The target is an HTH bat-type domain-containing protein from Candidatus Pacearchaeota.

Target sequence: MWNLKFKVLNKDSIYTLLTVKYKVVDFLYPLDYYKKDGKIVILGIHLLEGEENEKKKFIEKLKNNRKVKKFEQNGNHLVTSIVEEEEFYELLFAAELYHVSPVLIKEGYEEWNIGSFDRKILENIIKSIEKWKDKFPEFELKSIAKTMLEEIHFPKIKPKLPEMQKKSFDLALKRGYYTWPRKISLVGLAKELNVSTATFHENLRKAESKLLPFFC

Starting minibinder sequence: NIEELRYLLFIVHAHIQFLEALLRNGDDDDDDEEYRAFVRRALEKYKAKRRALQRRIEEEERQ

This is the structural model for those sequences.
């Protein structure tokens, strides 16, 4: 498989501008798009890294932006649908294209790592970036080469948990229930949530049954 | 090279599971049928990618 790695300054991207204003790193998976009313709507998943207060500010500005058509927070990730007018983005969703790692958005730059069995698909993306110099005033081609399996970041997509299951699991993590040795008992955790030990254990077991398959 | 294909298959499978979860959890808002249709189309696209990768893996295993 051929692999294209490049870095761009994206002048008009809401995501890149927010990573300049707030000390947040955005790991973006652009999934797919559709057309509506002569525009393009793009679905993406975000994992944010940074100080919690900075992430809250980033999220507030993102969700209130007029280009954001849908916004959800599911566990440790955000889901967005964003309206774009640029035909360039259609190239990023070609059937022959694989996003090998998330788009790394940091300090106003986007780092892309994409693969295809057809080198021409990757070459067309490079040509399109050069055509759109007003949008991408800085472009750095890192490599175009045969793919090597290295440094691949995979988004941790957690299942949505019912509120009490999420609260029970989060408290168990915070209080050291999962440390070696344990720092708290089920009885202690149940007291903190003001529920019976049986109720706490049931919620914790249900949370574990949903989360553990993502580690196998 | 088969390791690359298995890794891509894992990525595509993870995206399929996420898209399926969006359909299960998104039923609370019936006025967004266009969004749900979008998610279903994306799901079918990723399922097609999975089938293509599976065929490539089978081809490599015959060699």
């Amino acid at each position: 498989m051929w692999n294209l790695k490049f870095k761009v300054l994206n002048k008009d991207s809401i995501y890149t501008l927010l990573t300049v204003k707030y000390k947040v790193v955005d790991f973006l998976y652009p999934l797919d798009y559709y057309k509506k009313d002569g525009k393009i709507v793009i679905l993406g998943i975000h994992l944010l890294e940074g100080e919690e207060n900075e992430k809250k500010k980033f999220i507030e500005k993102l969700k209130n932006n007029r280009k954001v058509k849908k916004f959800e927070q599911n566990g440790n990730h955000l889901v967005t649908s964003i309206v774009e007018e640029e035909e360039f983005y259609e190239l990023l969703f070609a059937a022959e294209l694989y996003h090998v790692s998330p788009v790394l958005i940091k300090e106003g730059y986007e780092e892309w790592n994409i693969g295809s069995f057809d080198r021409k698909i990757l070459e067309n993306i490079i040509k399109s970036i050069e055509k759109w110099k007003d949008k991408f005033p800085e472009f750095e081609l890192k490599s175009i080469a045969k793919t090597m399996l290295e440094e691949i970041h995979f988004p941790k997509i957690k299942p949505k948990l019912p509120e009490m299951q999420k609260k029970s699991f989060d408290l168990a993590l915070k209080r050291g229930y999962y440390t070696w040795p344990r720092k708290i008992s089920l009885v202690g955790l149940a007291k903190e949530l003001n529920v019976s030990t049986a109720t706490f254990h049931e919620n914790l077991r249900k949370a574990e049954s949903k989360l553990l398959p993502f580690f196998c | 090279n088969i390791e690359e294909l298995r890794y891509l298959l894992f990525i595509v499978h993870a995206h399929i599971q996420f898209l399926e979860a969006l359909l299960r959890n998104g039923d609370d808002d019936d006025d967004d049928e266009e969004y749900r249709a979008f998610v279903r189309r994306a799901l079918e696209k990723y399922k097609a990618k999975r089938r293509a990768l599976q065929r490539r893996i089978e081809e490599e295993e015959r060699q």

All structures and outcomes here are computed rather than measured, with each substitution judged from a predicted model of the interface.

## Variant 1: N25D

N25D places a negative charge on the binder's first helix, where Asn25 only grazes target Lys160. The variant ranks about level with the starting design, which remains the template. Asp25 rests against Lys160 and forms a backbone hydrogen bond with it, but no salt bridge appears, and the closer approach seems to add little.

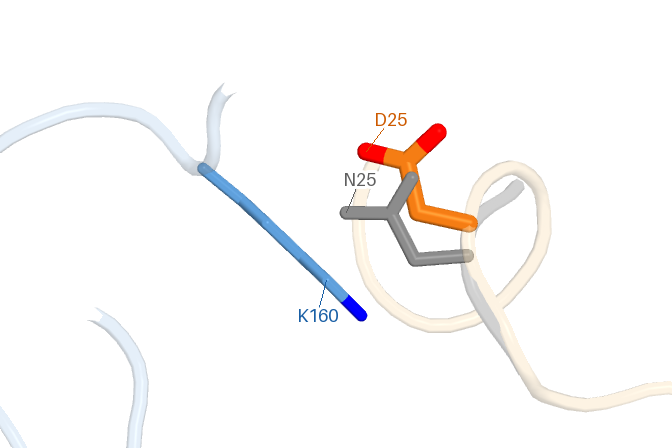
N25D near target Lys160, with the old side chain in gray, the new one in orange and the target in blue. These views use one predicted model apiece and draw its polar contacts as dashes; only those that persist from model to model count as bonds in the text.

## Variant 2: E4M

E4M replaces a glutamate early in the first helix that lies against target Thr147 and Leu149. The variant is predicted to bind better and becomes the template. Met4 keeps both neighbors and also reaches target Met1 and Ile152. A flexible, nonpolar side chain probably suits this largely hydrophobic patch better than a carboxylate does. Nearby, binder Arg6 gains a hydrogen bond to the backbone of target Lys174, and binder Phe10 meets target Phe169 and Tyr178, so some of the benefit may be indirect.

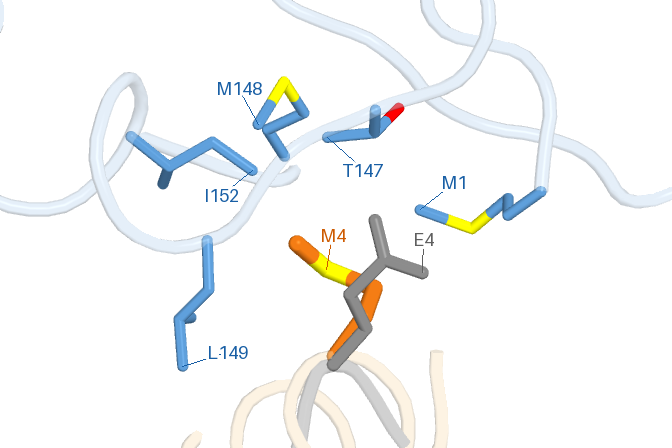
E4M among target Met1, Thr147, Leu149 and Ile152, with the old binder superposed on the new pose.

## Variant 3: F38L

In the second helix, F38L exchanges an aromatic ring that contacts target Asp32, Tyr33, Tyr34 and Leu43 for a branched aliphatic group. It ranks worse and is dropped. Leu38 retains these partners except Asp32, while binder Met4, Phe10 and Ile11 lose contacts on the other helix. The cost may lie in how the whole binder sits rather than at this position alone.

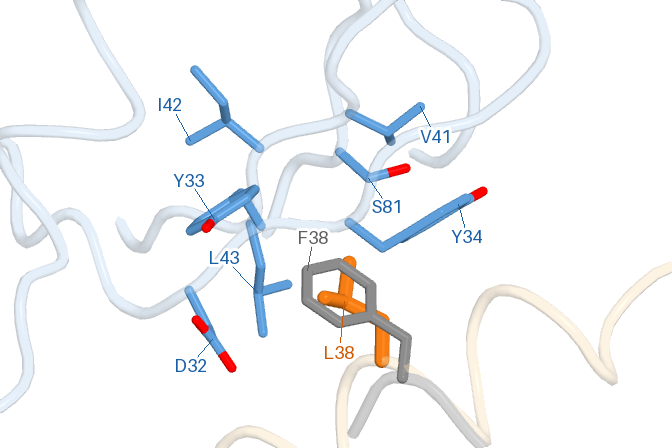
F38L with target Asp32, Tyr33, Tyr34 and Leu43.

## Variant 4: I11M

I11M alters a first-helix isoleucine that touches target Leu212. Predicted binding is essentially unchanged, and the template stands. Met11 touches the same leucine, suggesting that either hydrophobic side chain can fill this space.

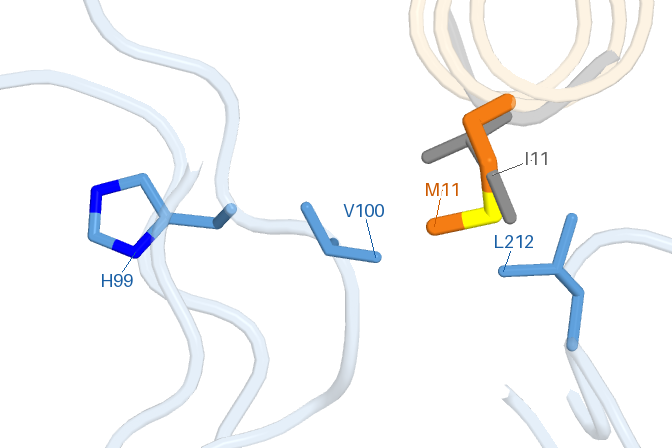
I11M beside target His99, Val100 and Leu212.

## Variant 5: Y35E

Y35E puts an acid in place of a second-helix tyrosine lying against target Leu43, Lys70 and Ser81. The substitution is expected neither to help nor to hurt, and is not kept. Glu35 gives up the ring's packing but forms a hydrogen bond to Ser81, which may offset the loss.

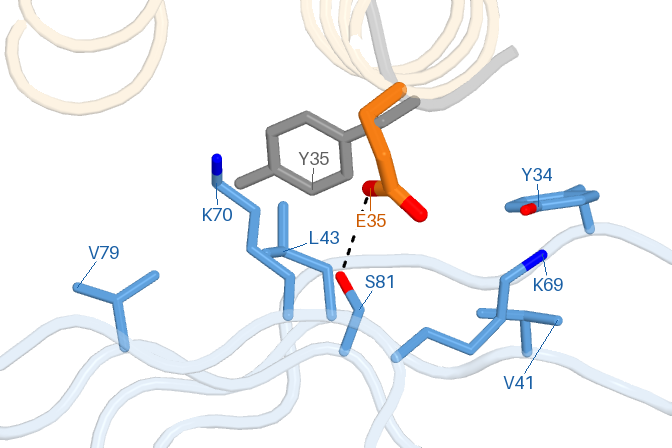
Y35E with target Leu43, Lys70 and Ser81.

## Variant 6: F38H

F38H introduces a smaller, polar ring where binder Phe38 meets target Asp32, Tyr33, Tyr34 and Leu43. The ranking hardly moves, so phenylalanine stays. His38 preserves all these contacts, adds target Ile42 and hydrogen-bonds to the Asp32 backbone. The new bond may simply repay the cost of taking a polar group out of water.

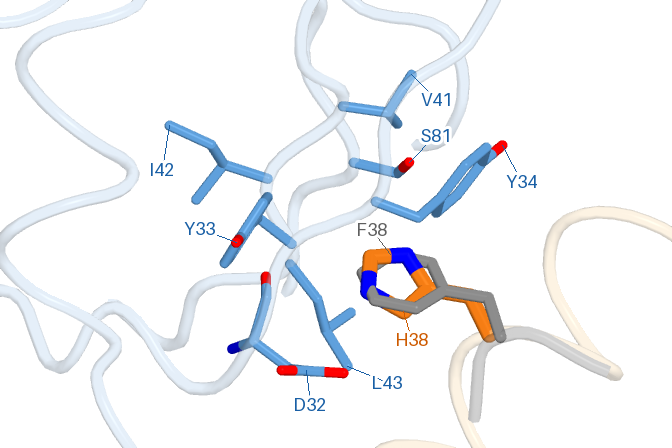
F38H among target Asp32, Tyr33, Tyr34, Ile42 and Leu43.

## Variant 7: R41V

R41V removes a positive charge from the second helix, where Arg41 has only marginal contact with target Tyr34. The variant ranks alongside the template and is set aside. Val41 just brushes target Asp32. Neither side chain engages the target much, which probably accounts for the tolerance.

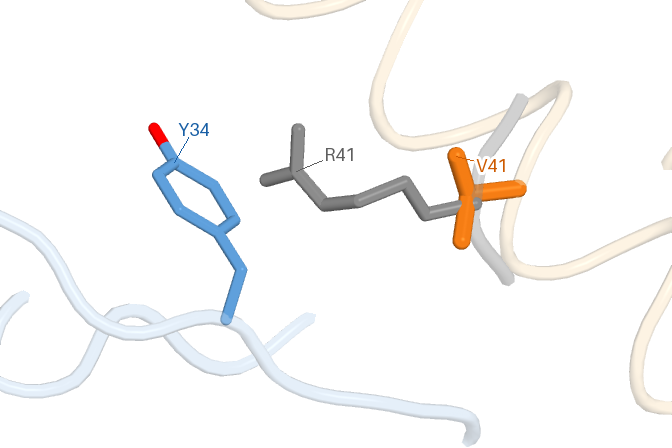
R41V near target Tyr34.

## Variant 8: N1F

N1F adds an aromatic ring at the binder's N terminus, where Asn1 has no persistent partner on the target. This substitution is expected to hurt and is discarded. Phe1 reaches target Phe117, but binder Arg6 loses its bond to the backbone of target Lys174, and binder Phe10 leaves target Phe169 and Tyr178. The new hydrophobic contact may draw the first helix away from more useful ones.

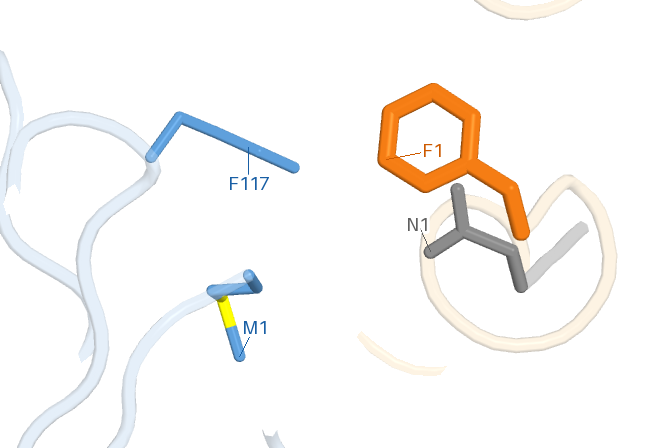
N1F with target Met1 and Phe117.

## Variant 9: L9M

L9M changes a first-helix leucine that rests on target Thr179. No clear difference in binding is predicted, and Leu9 is retained. Met9 makes only a glancing contact with target Tyr178, so the leucine's packing against Thr179 seems dispensable.

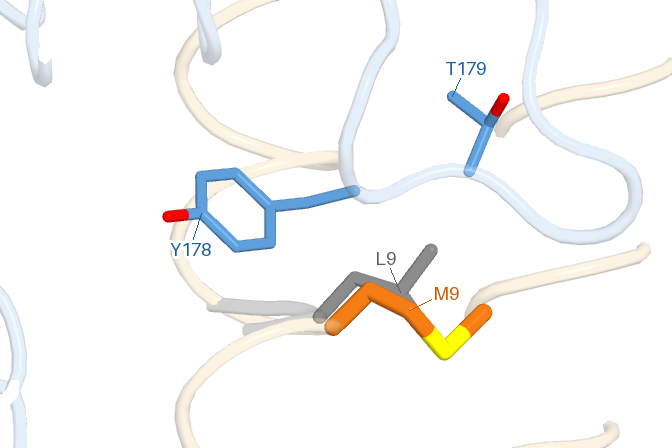
L9M beside target Tyr178 and Thr179.

## Variant 10: R6W

R6W replaces the first-helix arginine that contacts target Leu173, Gly176 and Thr179 and hydrogen-bonds to the Lys174 backbone. The variant ranks about the same, leaving the template unchanged. Trp6 lies against Leu173 and Lys174 without that bond. Its broad ring may compensate through nonpolar contact.

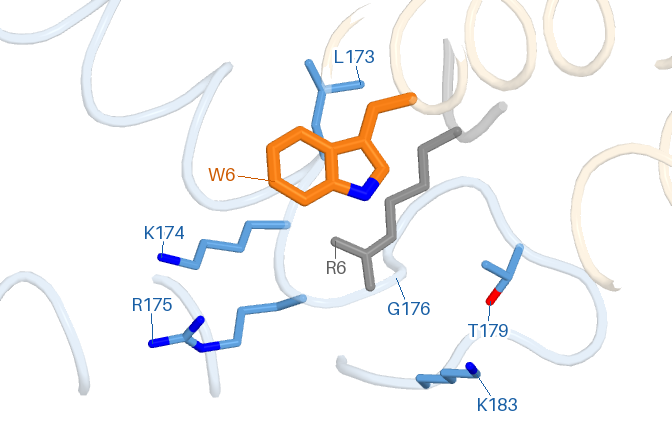
R6W with target Leu173, Lys174, Gly176 and Thr179.

## Variant 11: E34D

E34D shortens a second-helix glutamate that touches target Tyr34 and Lys36 and forms a salt bridge with the lysine. The predicted effect is neutral, and the substitution is not adopted. Asp34 loses the packing but keeps the salt bridge, suggesting that the extra reach of glutamate matters little while the charges still pair.

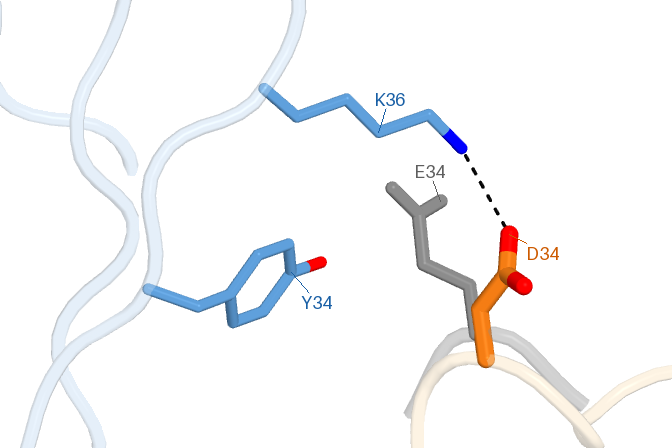
E34D near target Tyr34 and Lys36.

## Variant 12: L19K

L19K introduces a positive charge in the first helix, where Leu19 sits against target Leu31. The variant is predicted to bind far worse and is rejected. The binder can no longer be placed reliably on the target, so no contacts can be assigned to Lys19. A plausible cause is the cost of burying a charge in a hydrophobic contact, although disturbed packing between the binder's own helices is also possible.

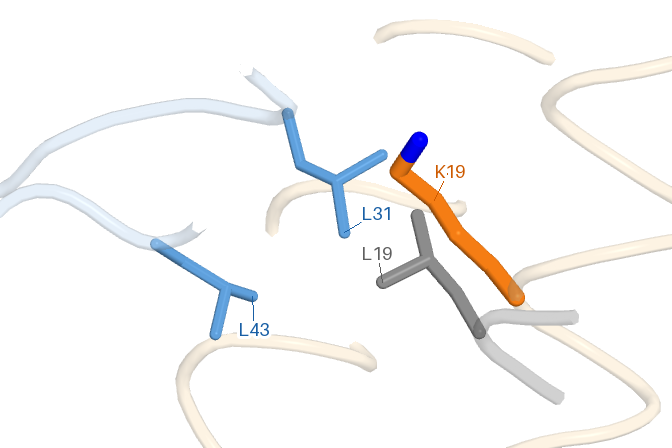
L19K with target Leu31 and Leu43.

## Variant 13: A14V

A14V enlarges a first-helix alanine that touches target Phe215. It ranks on a par with the template, which is retained. Val14 additionally reaches target Leu212 and Phe214, but binder Arg6 and Tyr7 lose their hydrogen bonds to the target backbone, and binder Glu61 loses its salt bridge with target Lys183. The added packing and the lost polar contacts may cancel.

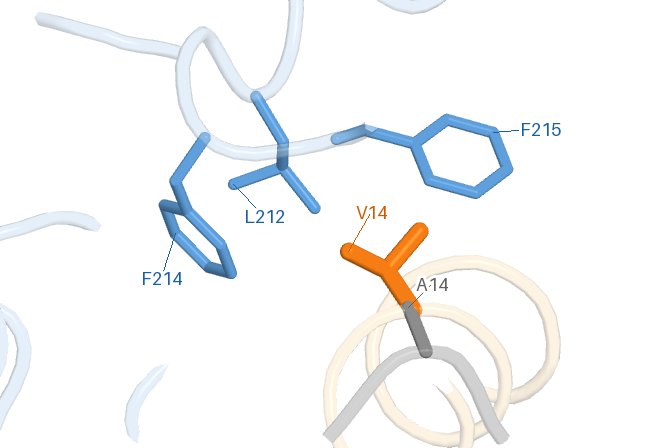
A14V among target Leu212, Phe214 and Phe215.

## Variant 14: Y7I

Y7I removes a first-helix tyrosine that hydrogen-bonds to the backbone of target Val100 and contacts target Leu149, Ile152, Phe169 and Leu173. The result ranks worse, so Tyr7 stays. Ile7 reaches only Ile152, and the binder shifts, with its Arg6 and Phe10 losing contacts as well. Tyrosine likely sets the position of the helix by combining a large ring with a hydroxyl group, neither of which isoleucine offers.

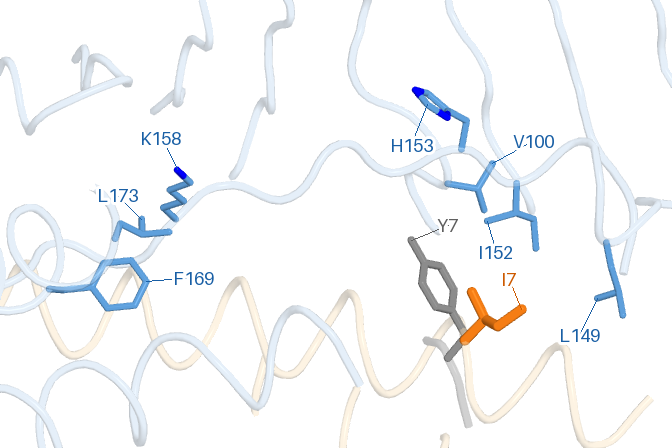
Y7I with target Val100, Leu149, Ile152, Phe169 and Leu173.

## Variant 15: F38A

F38A strips away the second-helix ring that lies against target Asp32, Tyr33, Tyr34 and Leu43. The variant is predicted to bind about as well as the template and is not carried forward. Ala38 touches only Tyr34, while binder Leu8 and Ile11 pick up target Phe117 and Val100, respectively. Because alanine gives up more local contact than leucine does, lost packing at this position cannot by itself explain the F38L result.

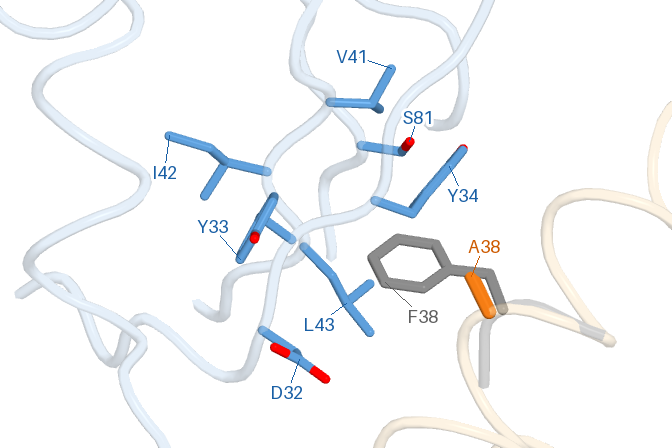
F38A beside target Asp32, Tyr33, Tyr34 and Leu43.

## Variant 16: Q54E

Q54E converts an amide to an acid late in the second helix, where Gln54 touches target Trp180 and hydrogen-bonds to its backbone. This variant ranks better and becomes the template, now carrying E4M/Q54E. Glu54 itself has no lasting contact with the target, so its own contacts do not explain the gain. Elsewhere, binder Glu3 forms a salt bridge with target Arg175 and binder Tyr7 adds packing against target Val100 and Phe215, while some other contacts disappear. Releasing Trp180 may let the first helix settle more favorably.

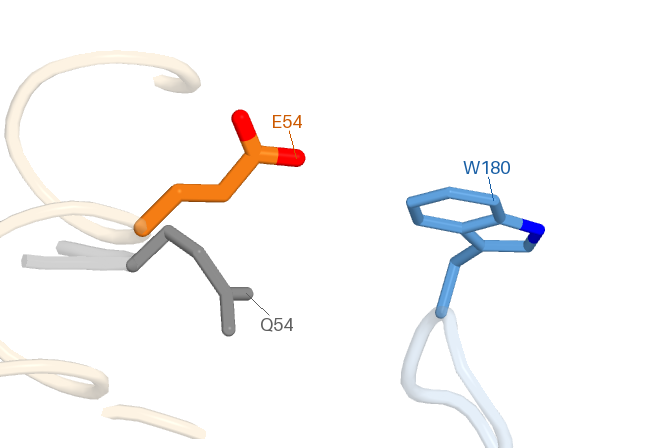
Q54E near target Trp180.

## Variant 17: F10M

F10M substitutes a flexible chain for the first-helix ring surrounded by target Phe169, Leu173, Tyr178, Leu212 and Phe215. It is expected to hurt, and the template keeps Phe10. Met10 still meets Phe169, Tyr178 and Leu212, but both it and binder Tyr7 lose touch with target Leu173 and Phe215. The salt bridge made by binder Glu3 also goes. This pocket of aromatic and aliphatic residues probably favors a broad, rigid ring over a slimmer hydrophobic group.

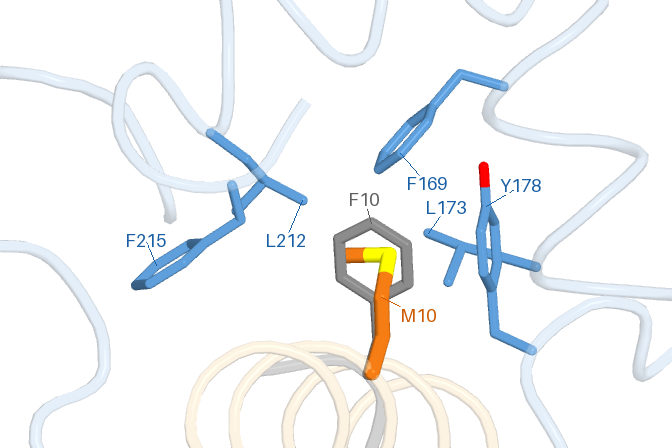
F10M among target Phe169, Leu173, Tyr178, Leu212 and Phe215.

## Variant 18: F38L

F38L is now made in the E4M/Q54E template, where binder Phe38 contacts target Asp32, Tyr33, Tyr34, Val41, Ile42 and Leu43. The variant is predicted to bind worse and is not kept. Leu38 loses Val41 and Ile42, and more distant interactions lapse, including the binder's Glu3 salt bridge and its His15 hydrogen bond to the backbone of target Cys216. Leucine thus ranks worse in both backgrounds, whereas histidine and alanine are neutral in the earlier one. Its branched shape may fit awkwardly here, but the contacts do not settle the cause.

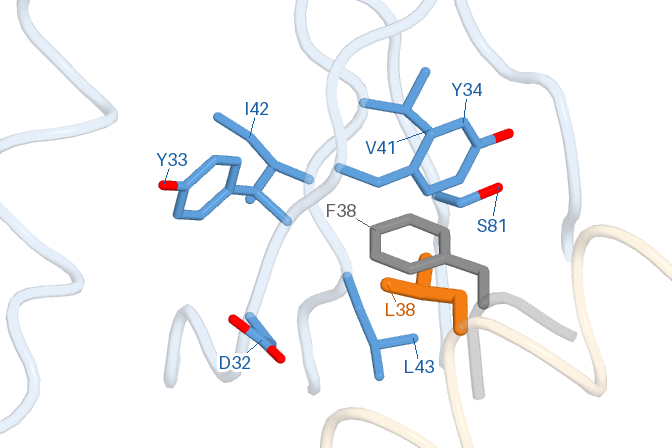
F38L with target Asp32, Tyr33, Tyr34, Val41, Ile42 and Leu43.

## Final design

The best design overall is variant 16, carrying E4M/Q54E. It ranks far better than the starting design, and its interface is predicted with confidence.

Final sequence: NIEMLRYLLFIVHAHIQFLEALLRNGDDDDDDEEYRAFVRRALEKYKAKRRALERRIEEEERQ

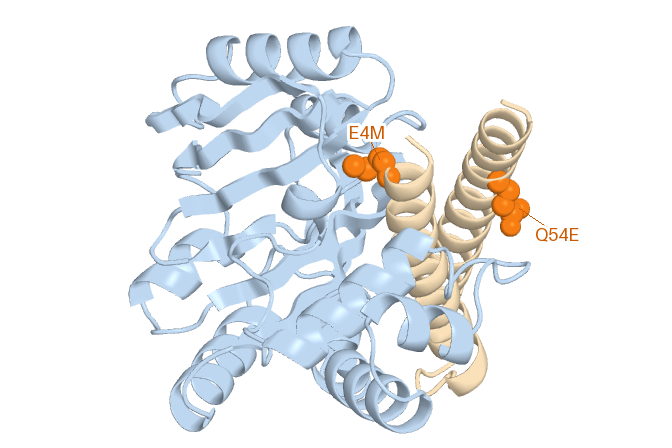
The whole final complex, with the target in pale blue, the binder in pale orange and the E4M/Q54E side chains as orange spheres.

## What the predictions favor

The predictions favor a first helix with a closely fitted hydrophobic face. Methionine is preferred to glutamate at binder position 4, beside target Met1, Leu149 and Ile152. Position 7 favors tyrosine, which both packs into nonpolar surface and bonds to the backbone of target Val100. Position 10 favors phenylalanine in the pocket around target Phe169, Tyr178 and Phe215. Position 19 is best left as leucine against target Leu31, since lysine there produces the largest predicted loss.

The second helix supplies many of the modelled polar contacts. Binder Glu34 pairs with target Lys36, a role that aspartate also fills. Binder Lys45 pairs with target Asp32, and binder Tyr46 and Lys49 bond to the target backbone, although these last three positions are untested. Position 38 accepts phenylalanine, histidine or alanine, and position 54 favors glutamate over glutamine despite making no stable contact. Binder positions 6, 9, 11, 14, 25, 35 and 41 each tolerate the one alternative tried, without gain.

The changes to avoid in the binder are lysine at position 19, aliphatic or thioether chains like those tried in place of the rings at 7 and 10, leucine at 38 and phenylalanine at the N terminus. An added local contact is not enough to improve predicted binding, and each substitution is best judged together with its effect on how the first helix sits.